# Reading a toxin surface: lecture notes on one minibinder interface

The most distinctive residue of this site is a phenylalanine on a strand of the target, a greasy aromatic patch with basic residues close by. A binder has to cover that patch and also answer the charges around it. The target is a RelE/ParE family toxin from an Acidobacteriota bacterium, and the sequence shown may be only one domain of it. Toxins of this family are normally held in check by a partner antitoxin.

Target sequence: MRRIVFSAEAKSDIRAIPQHIAMNILAAIHRFAEHGIGDVKELRGEAGEKRLRVGDYRVRFTEEHPQTLHIHTVRNRKDAYR

Starting binder, a 74-residue minibinder: QEEMVREVFAFLKRKGVPLSPPLRRMARYAGREFAKALAKVPDPGERARTARQLMSLLAAVLSDNENFAADDDQ

The predicted pose of the binder on its target:
């Protein structure tokens, strides 16, 4: 599994999400970090930023060498671009 | 499920994660969900590795340390 680091904002986001949804999001992050599987797209603007889609939520992250994922935010689709 | 919940609490304590009442509820829920997911993993070695990865990920979310990283380390 790649190393995963959560920003303070991402931790706050996840803690505010209902538990069953939060667990689904963590499972999706785990699958991506371990197997490279997930609905991932590159975002325009900031170099290297991507988002992982999990239901109505978007996990924004960057990838760093060596093998580290930095999770920036976890937001509902409605809030992901605000 | 009870064994996995106990392991989650032990892991979080080892990592210095504060266990306020809301966080205890989340950790208990997570432990039960991890047990369900791990029951689907037939290989004991893979199951143990996956358990550590999931607990490490949970600890990373619940930790106040900004530099805390989830990885395979125990």

The effects of all the changes below were determined computationally, by scoring modelled interfaces, and not by experiment. The structures are computed models too.

The phenylalanine is the target's Phe6. In the starting model, three residues on the binder's third helix, Leu57, Ala60 and Val61, covered it. Further along that helix, Gln53 and Leu54 met the target's His30, and Arg49 paired with the target's Glu34. The second helix placed Tyr29 and Ala30 against the target's Met23. The loop after helix 3 ran past the target's Lys11 and Arg15, and the tail lay along the strand that begins at Arg3.

## The tail along the target's strand

The first variant carried A70R, a change in the binder's C-terminal loop. Its modelled interface was likely worse than that of the best design so far, which at this point was the starting design. Ala70 had shared a backbone-to-backbone hydrogen bond with the target's Ile4. Arg70 lay against the target's Arg3 instead, and that bond was gone. Elsewhere, binder residue Gln53 lost its hydrogen bond to the target's Glu34. The lost backbone pairing with the strand may explain much of the decline. The starting design was kept.

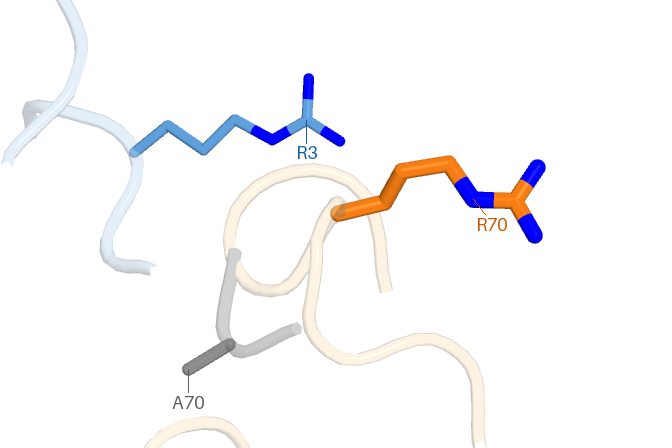
Close-up of A70R near the target's Arg3, with the old binder laid onto the new pose; the old side chain is gray, the new one orange and the target residue blue. These views use one predicted model apiece and draw its polar contacts as dashes; the text goes by what most predictions agree on, which may be fewer bonds.

The next variant joined E66K to A70S, both in the same loop region. Against the best design so far, the pair likely lost on binding, and by a wide margin. Glu66 had only brushed the target around Val5, Phe6 and Lys11, and Lys66 made no lasting contact. Ser70, like Arg70, went without the bond to Ile4. Asn65 also lost its backbone hydrogen bond to the target's Lys11. Swapping a negative charge for a positive one near Lys11 was probably unhelpful, but the two changes cannot be separated here. The starting design stayed in place.

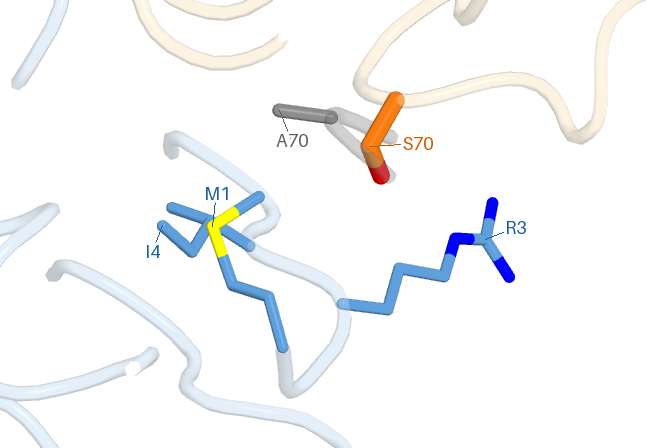
Close-up of A70S with the target's Met1, Arg3 and Ile4.

The third variant combined T50Q, on helix 3, with A70L in the tail. Predicted recognition of the target was much poorer. Thr50 had lain near the target's His30 without gripping it, while Ala70 held its backbone bond to Ile4. The model gave no trustworthy placement for the variant, so its new contacts cannot be read and the drop cannot be assigned to either change. The starting design remained the reference.

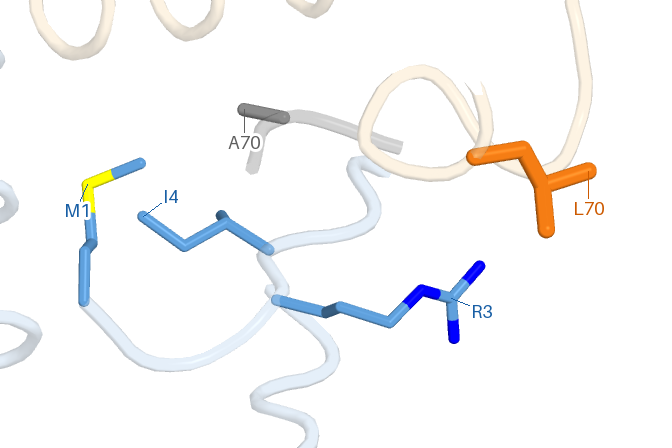
Close-up of A70L, laid onto the earlier design's pose, with the target's Met1, Arg3 and Ile4.

## Helix 3 and the loop that follows it

The next variant made one change, R49K, on helix 3. It likely left complex formation unaffected. Arg49 had formed a salt bridge with the target's Glu34, and Lys49 formed one too. Both side chains are positively charged, which is probably why the exchange cost so little. The change was not carried forward.

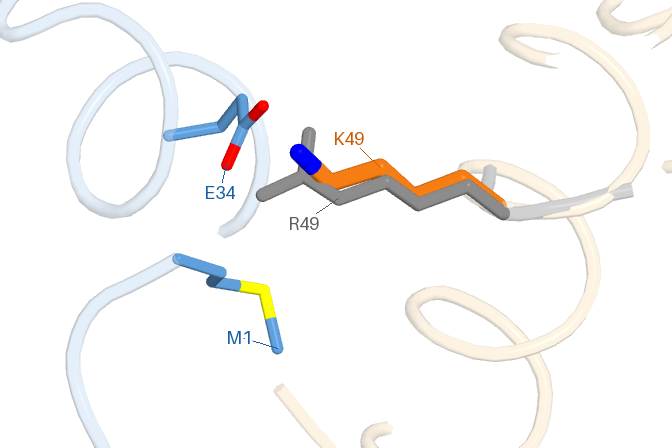
Close-up of R49K with the target's Met1 and Glu34.

Then came L54S on helix 3 together with D71E in the tail. With both on the binder, predicted binding was far down against the best design so far. Leu54 had been packed against the target's His30, and Asp71 had sat against the target's Arg3. No reliable pose came back, so the new contacts are unknown. Serine is small and polar, and may have offered His30 too little surface, though the partner change leaves that open. The starting design was retained.

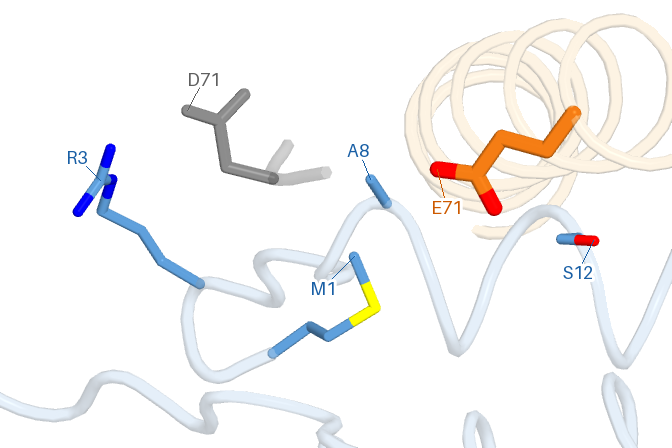
Close-up of D71E, laid onto the earlier design's pose, with the target's Met1, Arg3, Ala8 and Ser12.

The next variant changed one residue at the center of helix 3, L57I. Its modelled interface was likely better than that of the best design so far. Leu57 had nestled among the target's Ile4, Phe6, Leu26 and His30. Ile57 kept all four neighbors and added the target's Met1. The two side chains are equally greasy and differ only in shape, so isoleucine's shape probably fitted this pocket better. Because the change was made alone, the predicted gain belongs to it. L57I was carried forward.

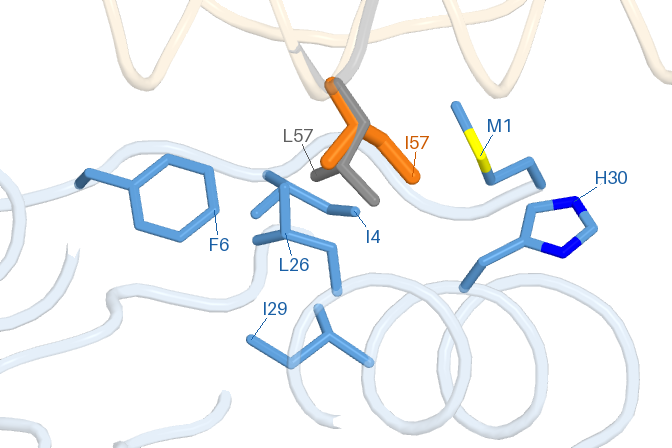
Close-up of L57I among the target's Met1, Ile4, Phe6, Leu26, Ile29 and His30.

With Ile57 in place, a variant brought S63W and E66V together in the loop after helix 3. Against the best design so far, it likely lost on binding, again by a wide margin. Ser63 had used its backbone to hydrogen-bond the target's Lys11, and Glu66 had grazed Val5, Phe6 and Lys11. The variant's pose could not be trusted, so what replaced those contacts is unknown. A large tryptophan in a loop held by its backbone may have been hard to accommodate, but the loss of Glu66's charge came at the same time. The Ile57 design stood.

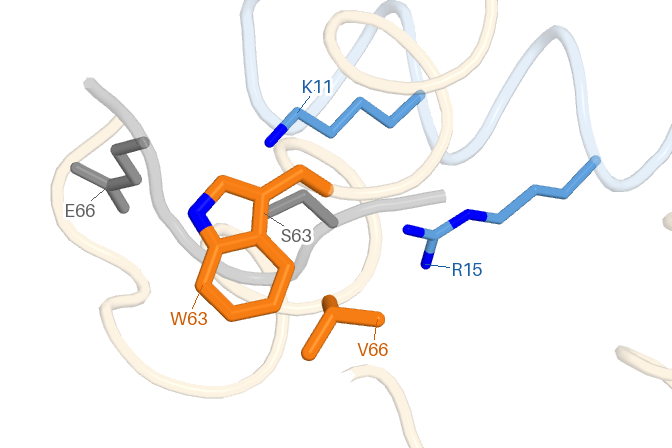
Close-up of S63W and E66V, laid onto the earlier design's pose, with the target's Lys11 and Arg15.

## Helix 2 over the target's Met23

Attention now moves to the binder's second helix, where the next variant carried A30W. Predicted recognition of the target was poorer. Ala30 had rested against the target's Met23. Trp30 reached more, touching Ala22, Met23 and Leu26, and the binder's Phe34 joined in at Met23. Yet Tyr29 lost its own packing there. The bulky ring probably crowded its neighbor, so more contact at one position did not mean a better interface. The change was dropped.

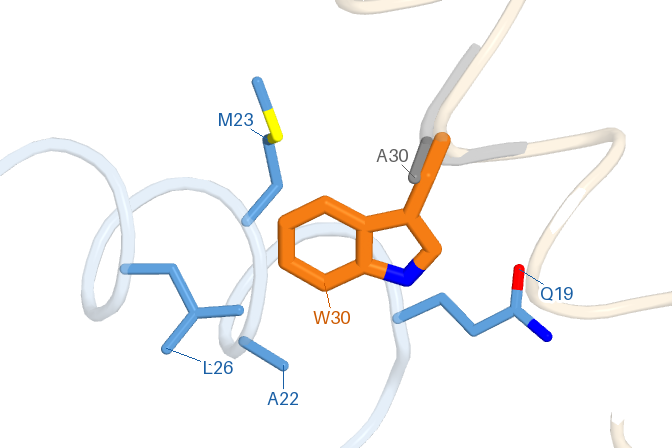
Close-up of A30W with the target's Gln19, Ala22, Met23 and Leu26.

The following variant set E33K on helix 2 beside A69I in the tail. Together they likely left complex formation unaffected. Glu33 had only skimmed the target's Met23, and so did Lys33. Ile69 packed against the target's Arg3 and Val5, where Ala69 had made only light contact with the strand. The contacts do not say why that extra packing brought no predicted gain. The best design so far was unchanged.

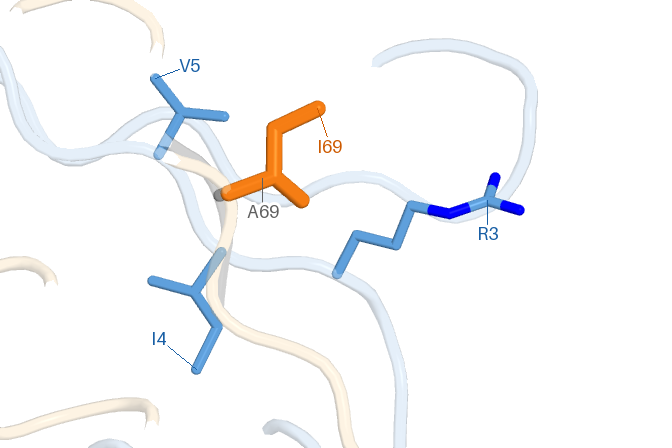
Close-up of A69I with the target's Arg3, Ile4 and Val5.

Next, Y29H on helix 2 was paired with R49M on helix 3. On the binder, the two put predicted binding well down against the best design so far. Tyr29 had spanned the target's Gln19, His20 and Met23, but His29 kept only Gln19. Arg49 had bridged to Glu34, and Met49 found no stable partner. An uncharged side chain cannot replace that salt bridge, although the shrunken contact at position 29 may have mattered as much. Neither change was kept.

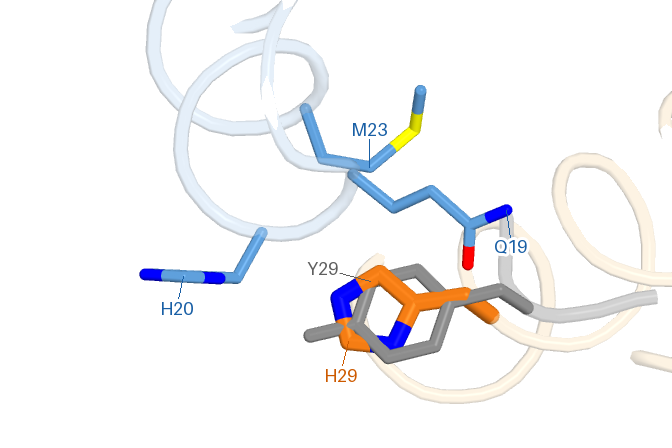
Close-up of Y29H with the target's Gln19, His20 and Met23.

## His30, Met23 and the basic corner

Position 54 came up again, this time with L54R alone. Its modelled interface was likely equal to that of the best design so far. Leu54 had covered the target's His30. Arg54 still packed there, also touched the target's Ala27, and gained a hydrogen bond to His30. It also came close to the target's Arg31, and that like charge may have offset the gains. Leu54 was retained.

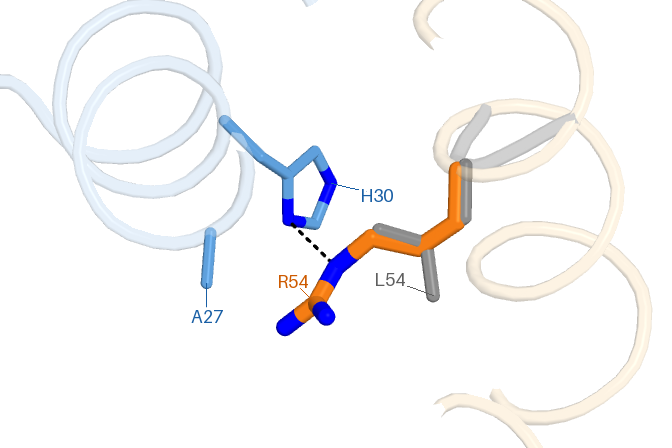
Close-up of L54R with the target's Ala27 and His30.

The next variant paired E33A on helix 2 with A69V in the tail. Against the best design so far, it likely won on binding. Glu33 had hardly met the target's Met23, whereas Ala33 packed against it. Val69 settled on the target's Arg3 and Val5, where Ala69 had made only light contact. Removing a charge beside greasy Met23 may have helped, but the gain belongs to the pair. Both changes were carried forward.

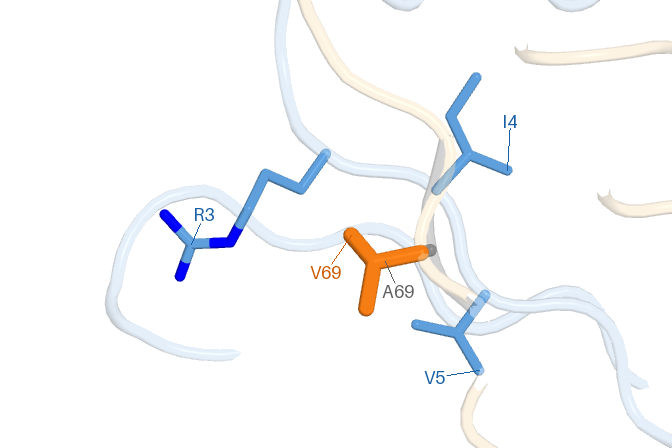
Close-up of A69V with the target's Arg3, Ile4 and Val5.

Then P18K, in a loop away from the target, was joined to N65D, in the loop after helix 3. Predicted recognition of the target was better. Residue 18 made no lasting contact before or after. Asn65 had used its backbone to hydrogen-bond the target's Lys11, and Asp65 did the same. The contacts therefore do not explain the gain. A new negative charge near Lys11 is a plausible contributor, but the credit stays shared. This pair, too, entered the best design so far.

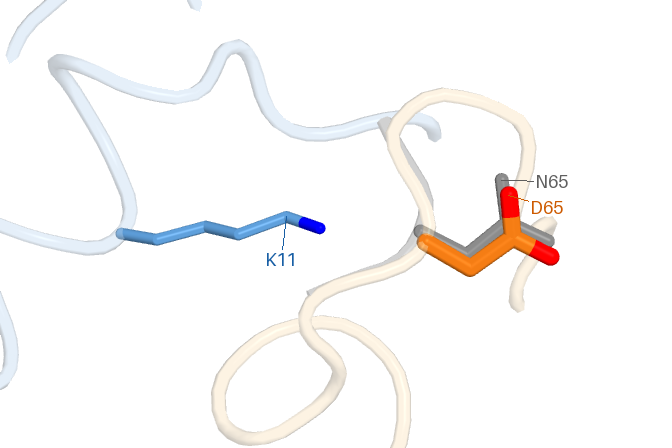
Close-up of N65D with the target's Lys11.

The next variant turned back two earlier changes, with K18P in the distant loop and V69A in the tail. Together they likely disfavored complex formation. Residue 18 again made no lasting contact with the target in either form. Ala69 fell back to light contact with the strand, where Val69 had packed on Arg3 and Val5. Less greasy surface at position 69 could account for the decline, though a part played by Lys18 cannot be excluded. Lys18 and Val69 both stayed.

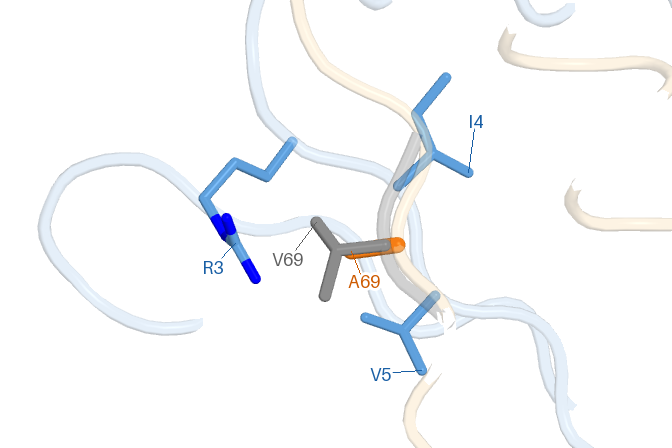
Close-up of V69A with the target's Arg3, Ile4 and Val5.

## Around Phe6 once more

The next variant placed A60I on helix 3 and F68I in the following loop. With both on the binder, predicted binding was down against the best design so far. Ala60 had lain against the target's Phe6. Ile60 did too, and its backbone gained a hydrogen bond to Lys11. But Ile57 lost its contacts with the target's Met1 and Leu26, Val69 left Val5, and Ile68 lost the light touch that Phe68 had kept on the strand. The larger residue 60 may have pushed its neighbors out of place. Neither change was adopted.

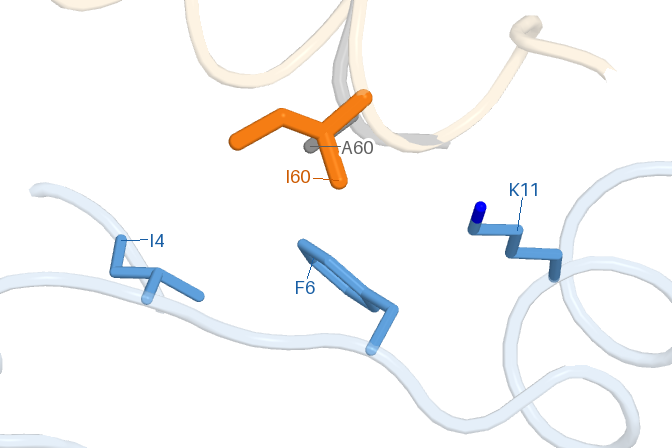
Close-up of A60I with the target's Ile4, Phe6 and Lys11.

A further variant combined M26W on helix 2 with D71E in the tail. Its modelled interface was likely equal to that of the best design so far. Met26 had packed on the target's Met23. Trp26 spread over Ile14, Gln19, Ala22, Met23 and Leu26, and Glu71 formed a salt bridge with Arg3. Against that, binder residue Asp64 lost its salt bridge with the target's Arg15, and Ser63 lost its backbone bond there. These losses probably cancelled the new contacts. The design stayed as it was.

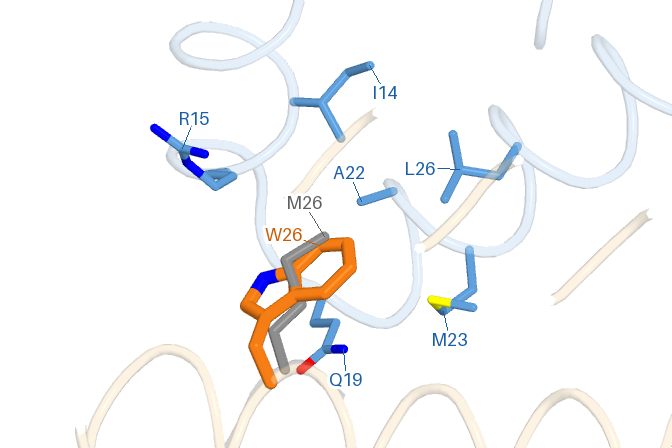
Close-up of M26W with the target's Ile14, Arg15, Gln19, Ala22, Met23 and Leu26.

Another variant brought Q53H and A60F together on helix 3. Against the best design so far, it likely lost on binding, and heavily. Gln53 had hydrogen-bonded both His30 and Glu34 of the target; His53 kept only the bond to His30. Phe60 covered Val5, Phe6 and Lys11, more than Ala60 had, but the whole binder shifted. Ile57 lost Met1, Asp65 lost its backbone bond to Lys11, and Val69 lost Arg3. Bulk at position 60 may again have been the trouble, with Q53H as a possible accomplice. Neither change was kept.

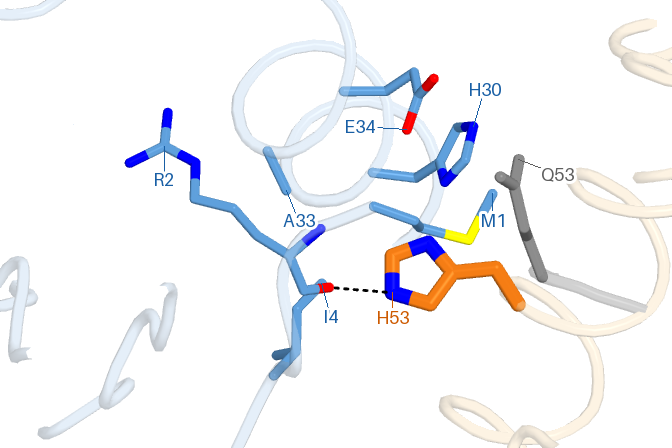
Close-up of Q53H with the target's Met1, Arg2, Ile4, His30, Ala33 and Glu34.

The overall best was therefore the design carrying L57I, E33A, A69V, P18K and N65D, predicted to bind far better than the starting design.

Final binder: QEEMVREVFAFLKRKGVKLSPPLRRMARYAGRAFAKALAKVPDPGERARTARQLMSILAAVLSDDENFVADDDQ

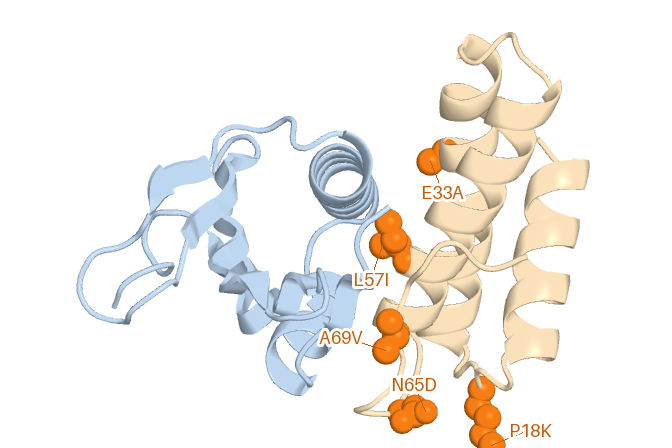
The whole final complex, with the target in pale blue, the binder in pale orange and the side chains that differ from the start as orange spheres.

## What this target wants from a binder

The predictions favor a greasy center on helix 3. Position 57 should carry a hydrophobic side chain for the pocket around Phe6, and isoleucine was preferred to leucine there. Position 60 seems to want something small, since both larger residues came with losses, though each had a partner change. Position 54 accepted leucine or arginine over His30, while serine appeared only in a failed pair. At position 49, a positive charge facing Glu34 is the safe choice.

On helix 2, the predictions favor a small residue at position 30, because tryptophan alone was costly. Tyr29 is worth keeping, and alanine at 33 looks suitable beside Met23, though neither was tested by itself.

In the loop after helix 3, acidic residues suit the neighborhood of Lys11 and Arg15. Asp64 bridges Arg15, while the cases for Asp65 and Glu66 rest on paired changes. In the tail, alanine at 70 should be left to pair with Ile4 through its backbone, and valine at 69 is a reasonable cover for Arg3 and Val5.

Above all, the predictions warn against bulk that gains contact in one place while loosening it in others.